# Tuning a minibinder against an FMN reductase-like protein

A lone phenylalanine, set in a loop, is the only aromatic residue in this binding site. It belongs to the target, an NADPH-dependent FMN reductase-like domain-containing protein, which we approach with a 78-residue minibinder. Nothing here comes from the bench: structures and effects on binding are all computed.

Target sequence: MTKLMAICGSTKAVSTNSLYISAVTKLLGKTFEVTCFPSIANIPHFNPDLDLNNPPAAVEDLRLTIQQADGIIISTPEYAMGLPGSLKNLIDWTVSSASFAGKPTLALIASTQGEKAYHSIIDILTVIEAKVTAQHIPYAKAKINNDGLITDEDTLGELKTTVDLFVASMKNG

Starting binder: MSEKDRAKLLTREALDSAKALAVSMLQQAADDGTDITVDEVLEAIRQVLKGQGHLSPKVKDKVMLKSRVMVRFIKQYL

Predicted complex (target, then binder):
């Protein structure tokens, strides 16, 4: 059973990005075990003074969970022309542990617009050497229903291709 | 324990050791007022891994990949 960790970049209780994680989970099927990471809002602010010696318990849990996962799914909106601050904060804690290095990572930018966040997450994941597969989904709320079923045929077709590429990236190591 | 799970465990343990070595080398250079390059730290890690015959080449390669990201980042604030 291939173990995947899903991270929602929105801290809202109900988020369009959670629906897109559900849609990806349906496309992956039964050979994949997808576990959603708890709210990222509870991760303390990155502090380099703590990074090497006494990381907060939430950070230790984050690092262990990513290390144990065979791949990561990130679905995030764009906030203020970039990644949500809480998502970037999570990523900052994972660099010295090299948690994403070599890790197959699917990144969805599901937002009204999101072009800046899309390029930013690719740049960030590339510099920390994740194996990145990414898709930008503009006007995302209108393209999915409350059951996590994508209603826009072009988006669904593209997502199927993106998920296939993500799966292939896990087979190489 | 599966071969995959064992490889993950061995990789984590070796990376922890590599981190301890990297921090020690970087801190010593800072204390001495000298500079040490990322590549010099990575070479020291590679030499330690070379002596660890219980680690497969695949595990050693993963540790080196992860060490490259780790050492670059840690050097920025030590």
């Amino acid at each position: 059973m291939t173990k995947l960790m899903a991270i929602c970049g929105s801290t809202k209780a109900v988020s369009t990005n959670s629906l897109y994680i559900s849609a990806v989970t349906k496309l992956l099927g039964k050979t994949f075990e997808v576990t959603c990471f708890p709210s990222i809002a509870n991760i303390p602010h990155f502090n380099p003074d703590l990074d090497l010696n006494n990381p907060p318990a939430a950070v230790e849990d984050l690092r262990l969970t990513i290390q144990q996962a065979d791949g990561i799914i990130i679905s995030t909106p764009e906030y203020a022309m970039g990644l949500p601050g809480s998502l970037k904060n999570l990523i900052d804690w994972t660099v010295s542990s090299a948690s994403f290095a070599g890790k197959p990572t699917l990144a969805l930018i599901a937002s009204t617009q999101g072009e800046k966040a899309y390029h930013s997450i690719i740049d960030i994941l590339t510099v920390i050497e994740a194996k990145v597969t990414a898709q930008h989904i503009p006007y995302a709320k209108a393209k999915i229903n409350n059951d996590g079923l994508i209603t826009d045929e072009d988006t669904l077709g593209e997502l199927k291709t993106t998920v296939d590429l993500f799966v292939a990236s896990m087979k190489n190591g | 324990m599966s071969e995959k799970d064992r490889a993950k465990l061995l990789t984590r343990e070796a990376l922890d050791s590599a981190k301890a070595l990297a921090v020690s080398m970087l801190q010593q250079a800072a204390d001495d007022g000298t500079d040490i390059t990322v590549d010099e730290v990575l070479e020291a890690i590679r030499q330690v891994l070379k002596g660890q015959g219980h680690l497969s080449p695949k595990v050693k390669d993963k540790v080196m990949l992860k060490s490259r990201v780790m050492v670059r980042f840690i050097k920025q604030y030590l």

The binder meets the target mainly through helices 1 and 3. Each mutant is built on the running best, initially the starting design, and compared with it. All mutations are in the binder.

## 1. Met70Glu

Met70, on helix 3, rests against target Ser96. Introducing Met70Glu into the binder sharply decreases its predicted affinity for the target. The glutamate cannot be placed reliably, so its contacts are unknown. A plausible reason for the loss is the cost of stripping water from a charge that has no partner. Methionine stays.

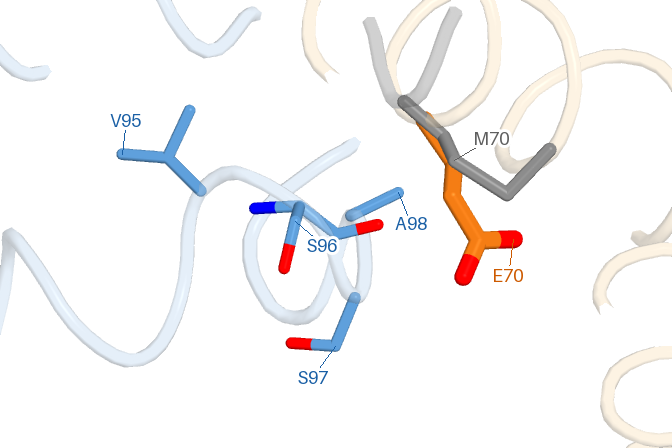
Met70Glu, with the old side chain in gray, the new one in orange, and target Val95, Ser96, Ser97 and Ala98 in blue. Each close-up shows one of several predicted models, with close polar atoms joined by dashes; the discussion ignores those that don't recur across predictions.

## 2. Lys8Arg

Lys8, on helix 1, forms a salt bridge with target Asp70 and hydrogen bonds with Gln67 and Gln68. Note that Lys8Arg is expected to strengthen the complex greatly.

Arginine keeps the salt bridge and bonds to the backbone of target Gln68 and Ala69, despite the nearby positive charge of Lys103. Its broad guanidinium group may suit this cluster of oxygens better than an amine, although contacts also shift elsewhere. Arg8 joins the running best.

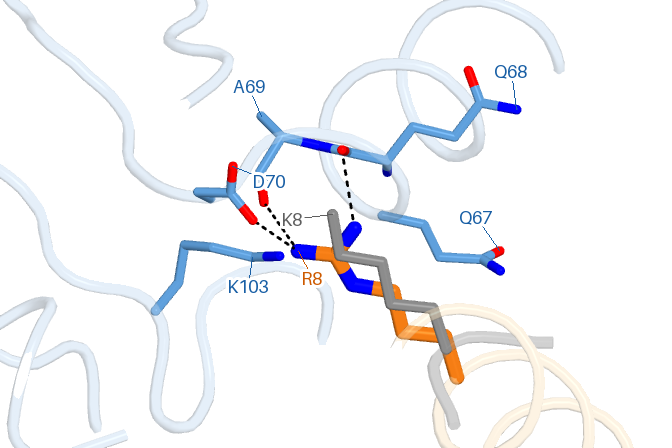
Lys8Arg beside target Gln67, Gln68, Ala69, Asp70 and Lys103.

## 3. Phe73Tyr

Phe73, on helix 3, nestles against target Phe46, Val95 and Ser96. With Phe73Tyr, predicted binding comes out much weaker than for the running best. Tyrosine retains only Val95, and binder Leu78 loses target Leu52. The added hydroxyl probably does not fit, displacing the ring. Phenylalanine is kept.

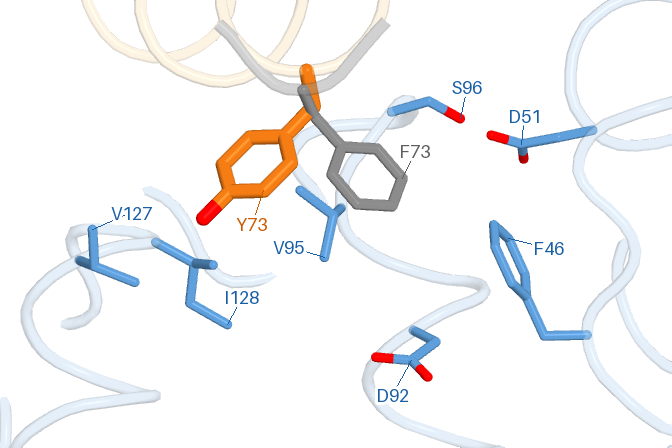
Phe73Tyr among target residues including Phe46, Asp92, Val95 and Ser96.

## 4. Arg6Leu/Arg12Ser/Gly53Lys

On helix 1, Arg12 hydrogen-bonds to target Gln67, while neither Arg6 nor the loop residue Gly53 has a lasting partner on the target. Introducing Arg6Leu/Arg12Ser/Gly53Lys leaves predicted affinity essentially unchanged. Ser12 only grazes Gln67, and the other positions remain unengaged. The hydrogen bond seems dispensable, though combined mutations can mask one another. None is carried forward.

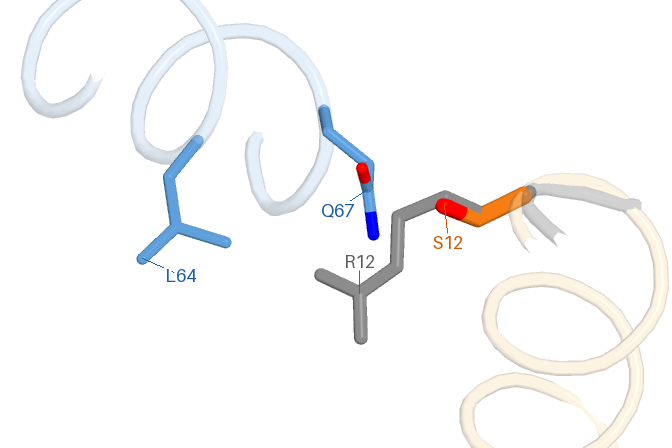
Arg12Ser near target Leu64 and Gln67.

## 5. Arg8Asn

Arg8 engages target Asp70 and the backbone just before it. Arg8Asn is expected to weaken the complex. Asparagine gives up these interactions and merely brushes target Gln67, presumably because it lacks the reach and charge of the guanidinium. Arginine stays.

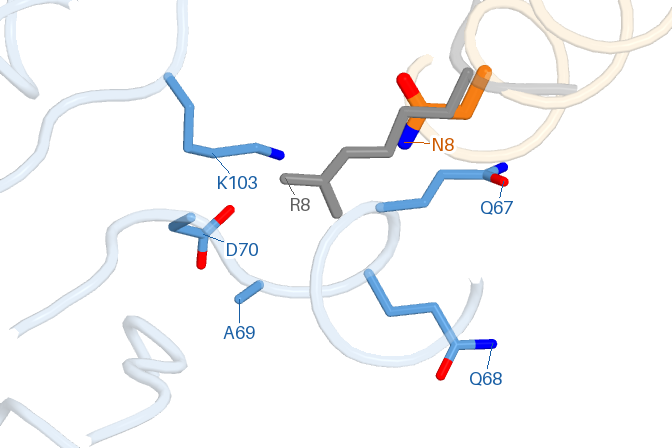
Arg8Asn with target Gln67 through Asp70, and Lys103.

## 6. Leu15Phe

Leu15, on helix 1, only just reaches target Ser97 and Ala98. With Leu15Phe, modelled binding comes out stronger than for the running best.

The ring settles against both residues, probably filling space that leucine leaves open. Meanwhile binder Arg8 loses its backbone hydrogen bonds and its proximity to target Lys103, so those particular bonds may not be the whole of its advantage. Phe15 is carried forward.

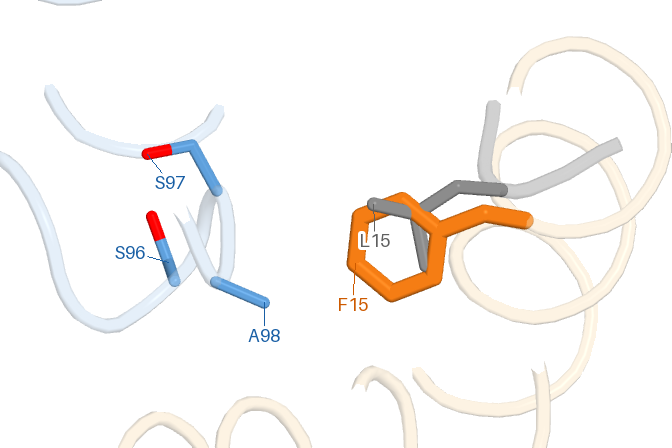
Leu15Phe alongside target Ser96, Ser97 and Ala98.

## 7. Phe73His

Phe73 still lies against target Phe46, Val95 and Ser96. Introducing Phe73His lowers the binder's computed affinity. Histidine holds Val95 and Ser96 but, like tyrosine, loses Phe46. A smaller, more polar ring is probably a poorer match for that nonpolar neighbor, and the mutant is set aside.

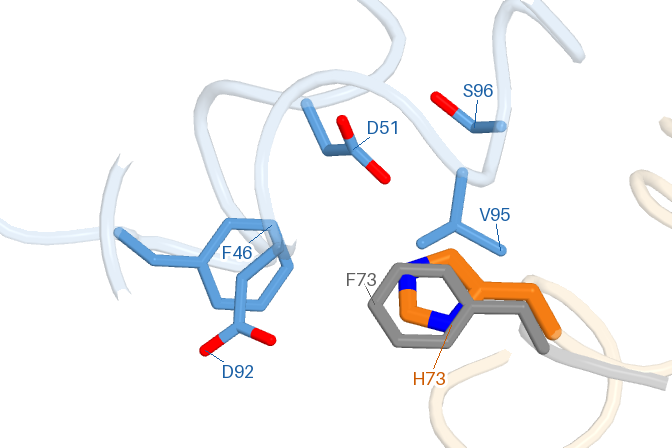
Phe73His amid target Phe46, Asp51, Asp92, Val95 and Ser96.

## 8. Arg12Ala/Arg68Lys/Leu78Phe

Arg12 now only skims target Gln67. Arg68, on helix 3, forms a salt bridge with target Glu129, and the terminal Leu78 leans on target Leu52. Note that Arg12Ala/Arg68Lys/Leu78Phe is expected to strengthen the complex.

Ala12 remains marginal, Lys68 keeps the salt bridge while also lying against Glu129, and Phe78 takes over the Leu52 contact. Elsewhere, binder Arg8 and Lys19 come near the positive target residues Lys103 and Arg63, respectively. Closer packing at position 68 or 78 could explain the gain, but no mutation can be credited alone. All three enter the running best.

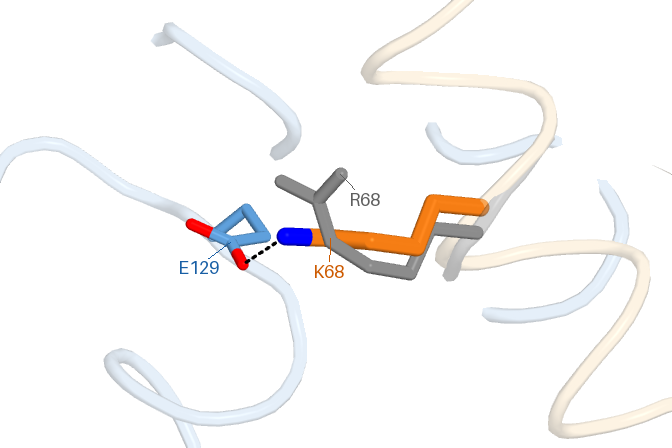
Arg68Lys next to target Glu129.

## 9. Lys66Ile

Lys66, on helix 3, contacts target Ala98 and Ala101 and hydrogen-bonds to the Ala98 backbone. With Lys66Ile, predicted binding comes out far weaker than for the running best.

Isoleucine touches both alanines, but the hydrogen bond is gone. Binder Leu65 also loses target Ala101, and binder Val69 loses target Val95. The lysine's bond may help seat this whole stretch of helix, so nonpolar contact alone is a poor substitute. Lys66 stays.

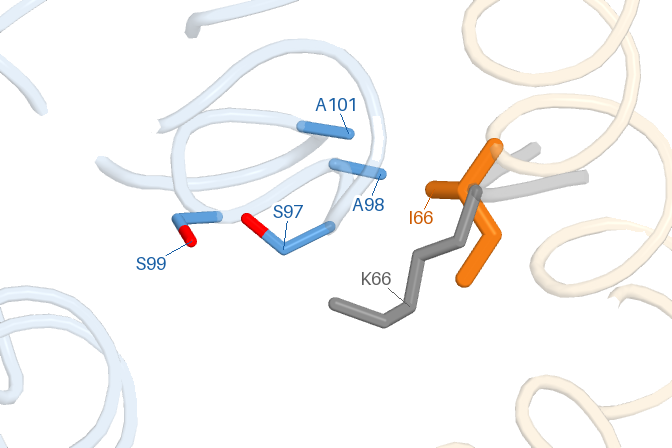
Lys66Ile beside target Ser97, Ala98, Ser99 and Ala101.

## 10. Met70Val

Met70 continues to sit against target Ser96. Introducing Met70Val decreases predicted affinity. Valine contacts both Ser96 and Ala98, yet the neighboring binder Val69 loses target Val95 and Ala98. Taken with the glutamate result, this suggests that the position suits a side chain that is both flexible and nonpolar. Methionine is retained.

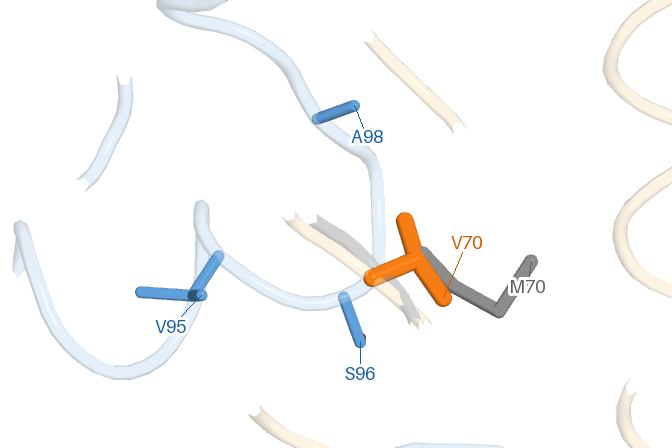
Met70Val with target Val95, Ser96 and Ala98.

## 11. Phe15Asn

Phe15 covers target Ser97 and Ala98. Phe15Asn is expected to weaken the complex. The small, polar asparagine makes no persistent contact with the target. As in the comparison with leucine, a large ring seems to be what spans the gap, and Phe15 remains.

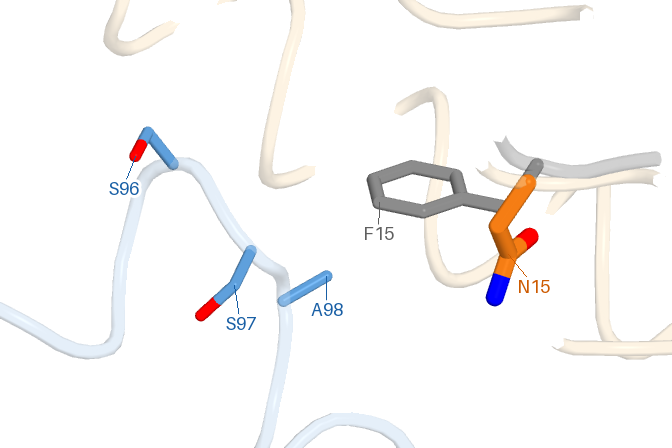
Phe15Asn near target Ser96, Ser97 and Ala98.

## 12. Tyr77Leu

Tyr77, at the end of helix 3, fits against target Pro48, Asp51 and Leu52 and hydrogen-bonds to Asp51. With Tyr77Leu, computed binding comes out weaker than for the running best. Leucine reaches only Leu52, and binder Val69 loses target Val95. Tyrosine's ring and hydroxyl may both contribute, but this mutant cannot separate them. Tyr77 is kept.

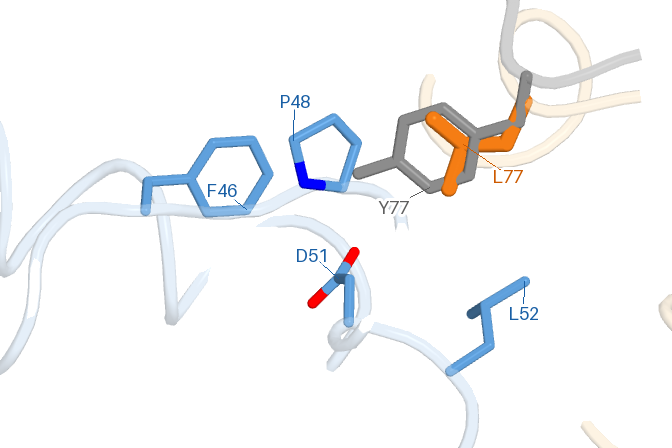
Tyr77Leu among target Phe46, Pro48, Asp51 and Leu52.

## 13. Phe73Gln

The target partners of Phe73 are again Phe46, Val95 and Ser96. Introducing Phe73Gln reduces modelled affinity. Glutamine keeps only Val95. Like tyrosine and histidine, it adds polarity and loses Phe46, supporting the idea that a plain hydrophobic ring suits this spot. The running best stands.

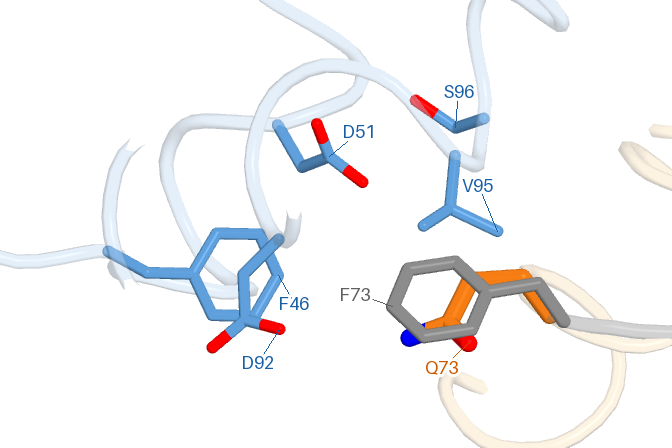
Phe73Gln with target Phe46, Asp51, Asp92, Val95 and Ser96.

## 14. Lys62Met

Lys62, on helix 3, makes glancing contact with target Ala101 and Gly102. Note that Lys62Met is expected to leave the strength of the complex about the same. Methionine is equally peripheral, suggesting that the charge contributes little. The mutation is not adopted.

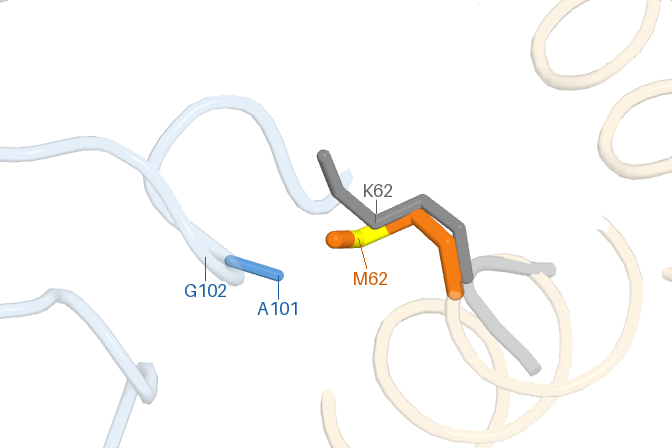
Lys62Met near target Ala101 and Gly102.

## 15. Lys62Ile

The same Lys62, at the fringe of target Ala101 and Gly102, now becomes a branched residue. With Lys62Ile, predicted binding comes out about equal to the running best. Isoleucine also just brushes them, so the position probably lies too far out for these side chains to matter. Lysine stays.

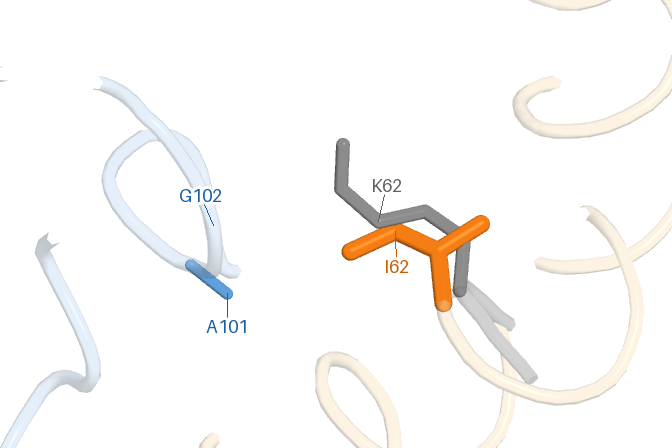
Lys62Ile beside target Ala101 and Gly102.

## The best design

Mutant 8 ranks highest, carrying Lys8Arg/Arg12Ala/Leu15Phe/Arg68Lys/Leu78Phe relative to the start. It is predicted to bind far better than the starting design, and its interface is modelled with confidence.

Final sequence: MSEKDRARLLTAEAFDSAKALAVSMLQQAADDGTDITVDEVLEAIRQVLKGQGHLSPKVKDKVMLKSKVMVRFIKQYF

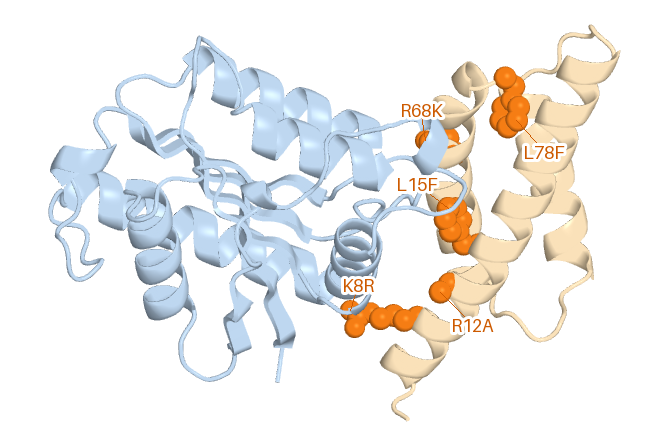
The whole final complex, with the target in pale blue, the binder in pale orange, and side chains that differ from the start as orange spheres.

## What this target wants

On binder helix 3, the predictions favor phenylalanine at 73 against target Phe46 and Val95, flexible methionine at 70 over Ser96, and tyrosine at 77 to reach Pro48 and bond with Asp51. They also favor lysine at 66, which can donate a hydrogen bond to the target's Ala98 backbone.

On helix 1, they favor arginine at 8 beside target Asp70 and a large ring at 15 over Ser97 and Ala98. Binder Ala12, Lys68 and Phe78 are supported only as a set. Position 62 looks tolerant, as do 6 and 53 on thinner evidence.

The changes predicted to cost most are a negative charge at 70, a hydroxyl on the ring at 73, and nonpolar isoleucine at 66, along with lysine in place of arginine at 8. The predictions also disfavor other polar residues at 73 and shorter side chains at 8, 15, 70 and 77.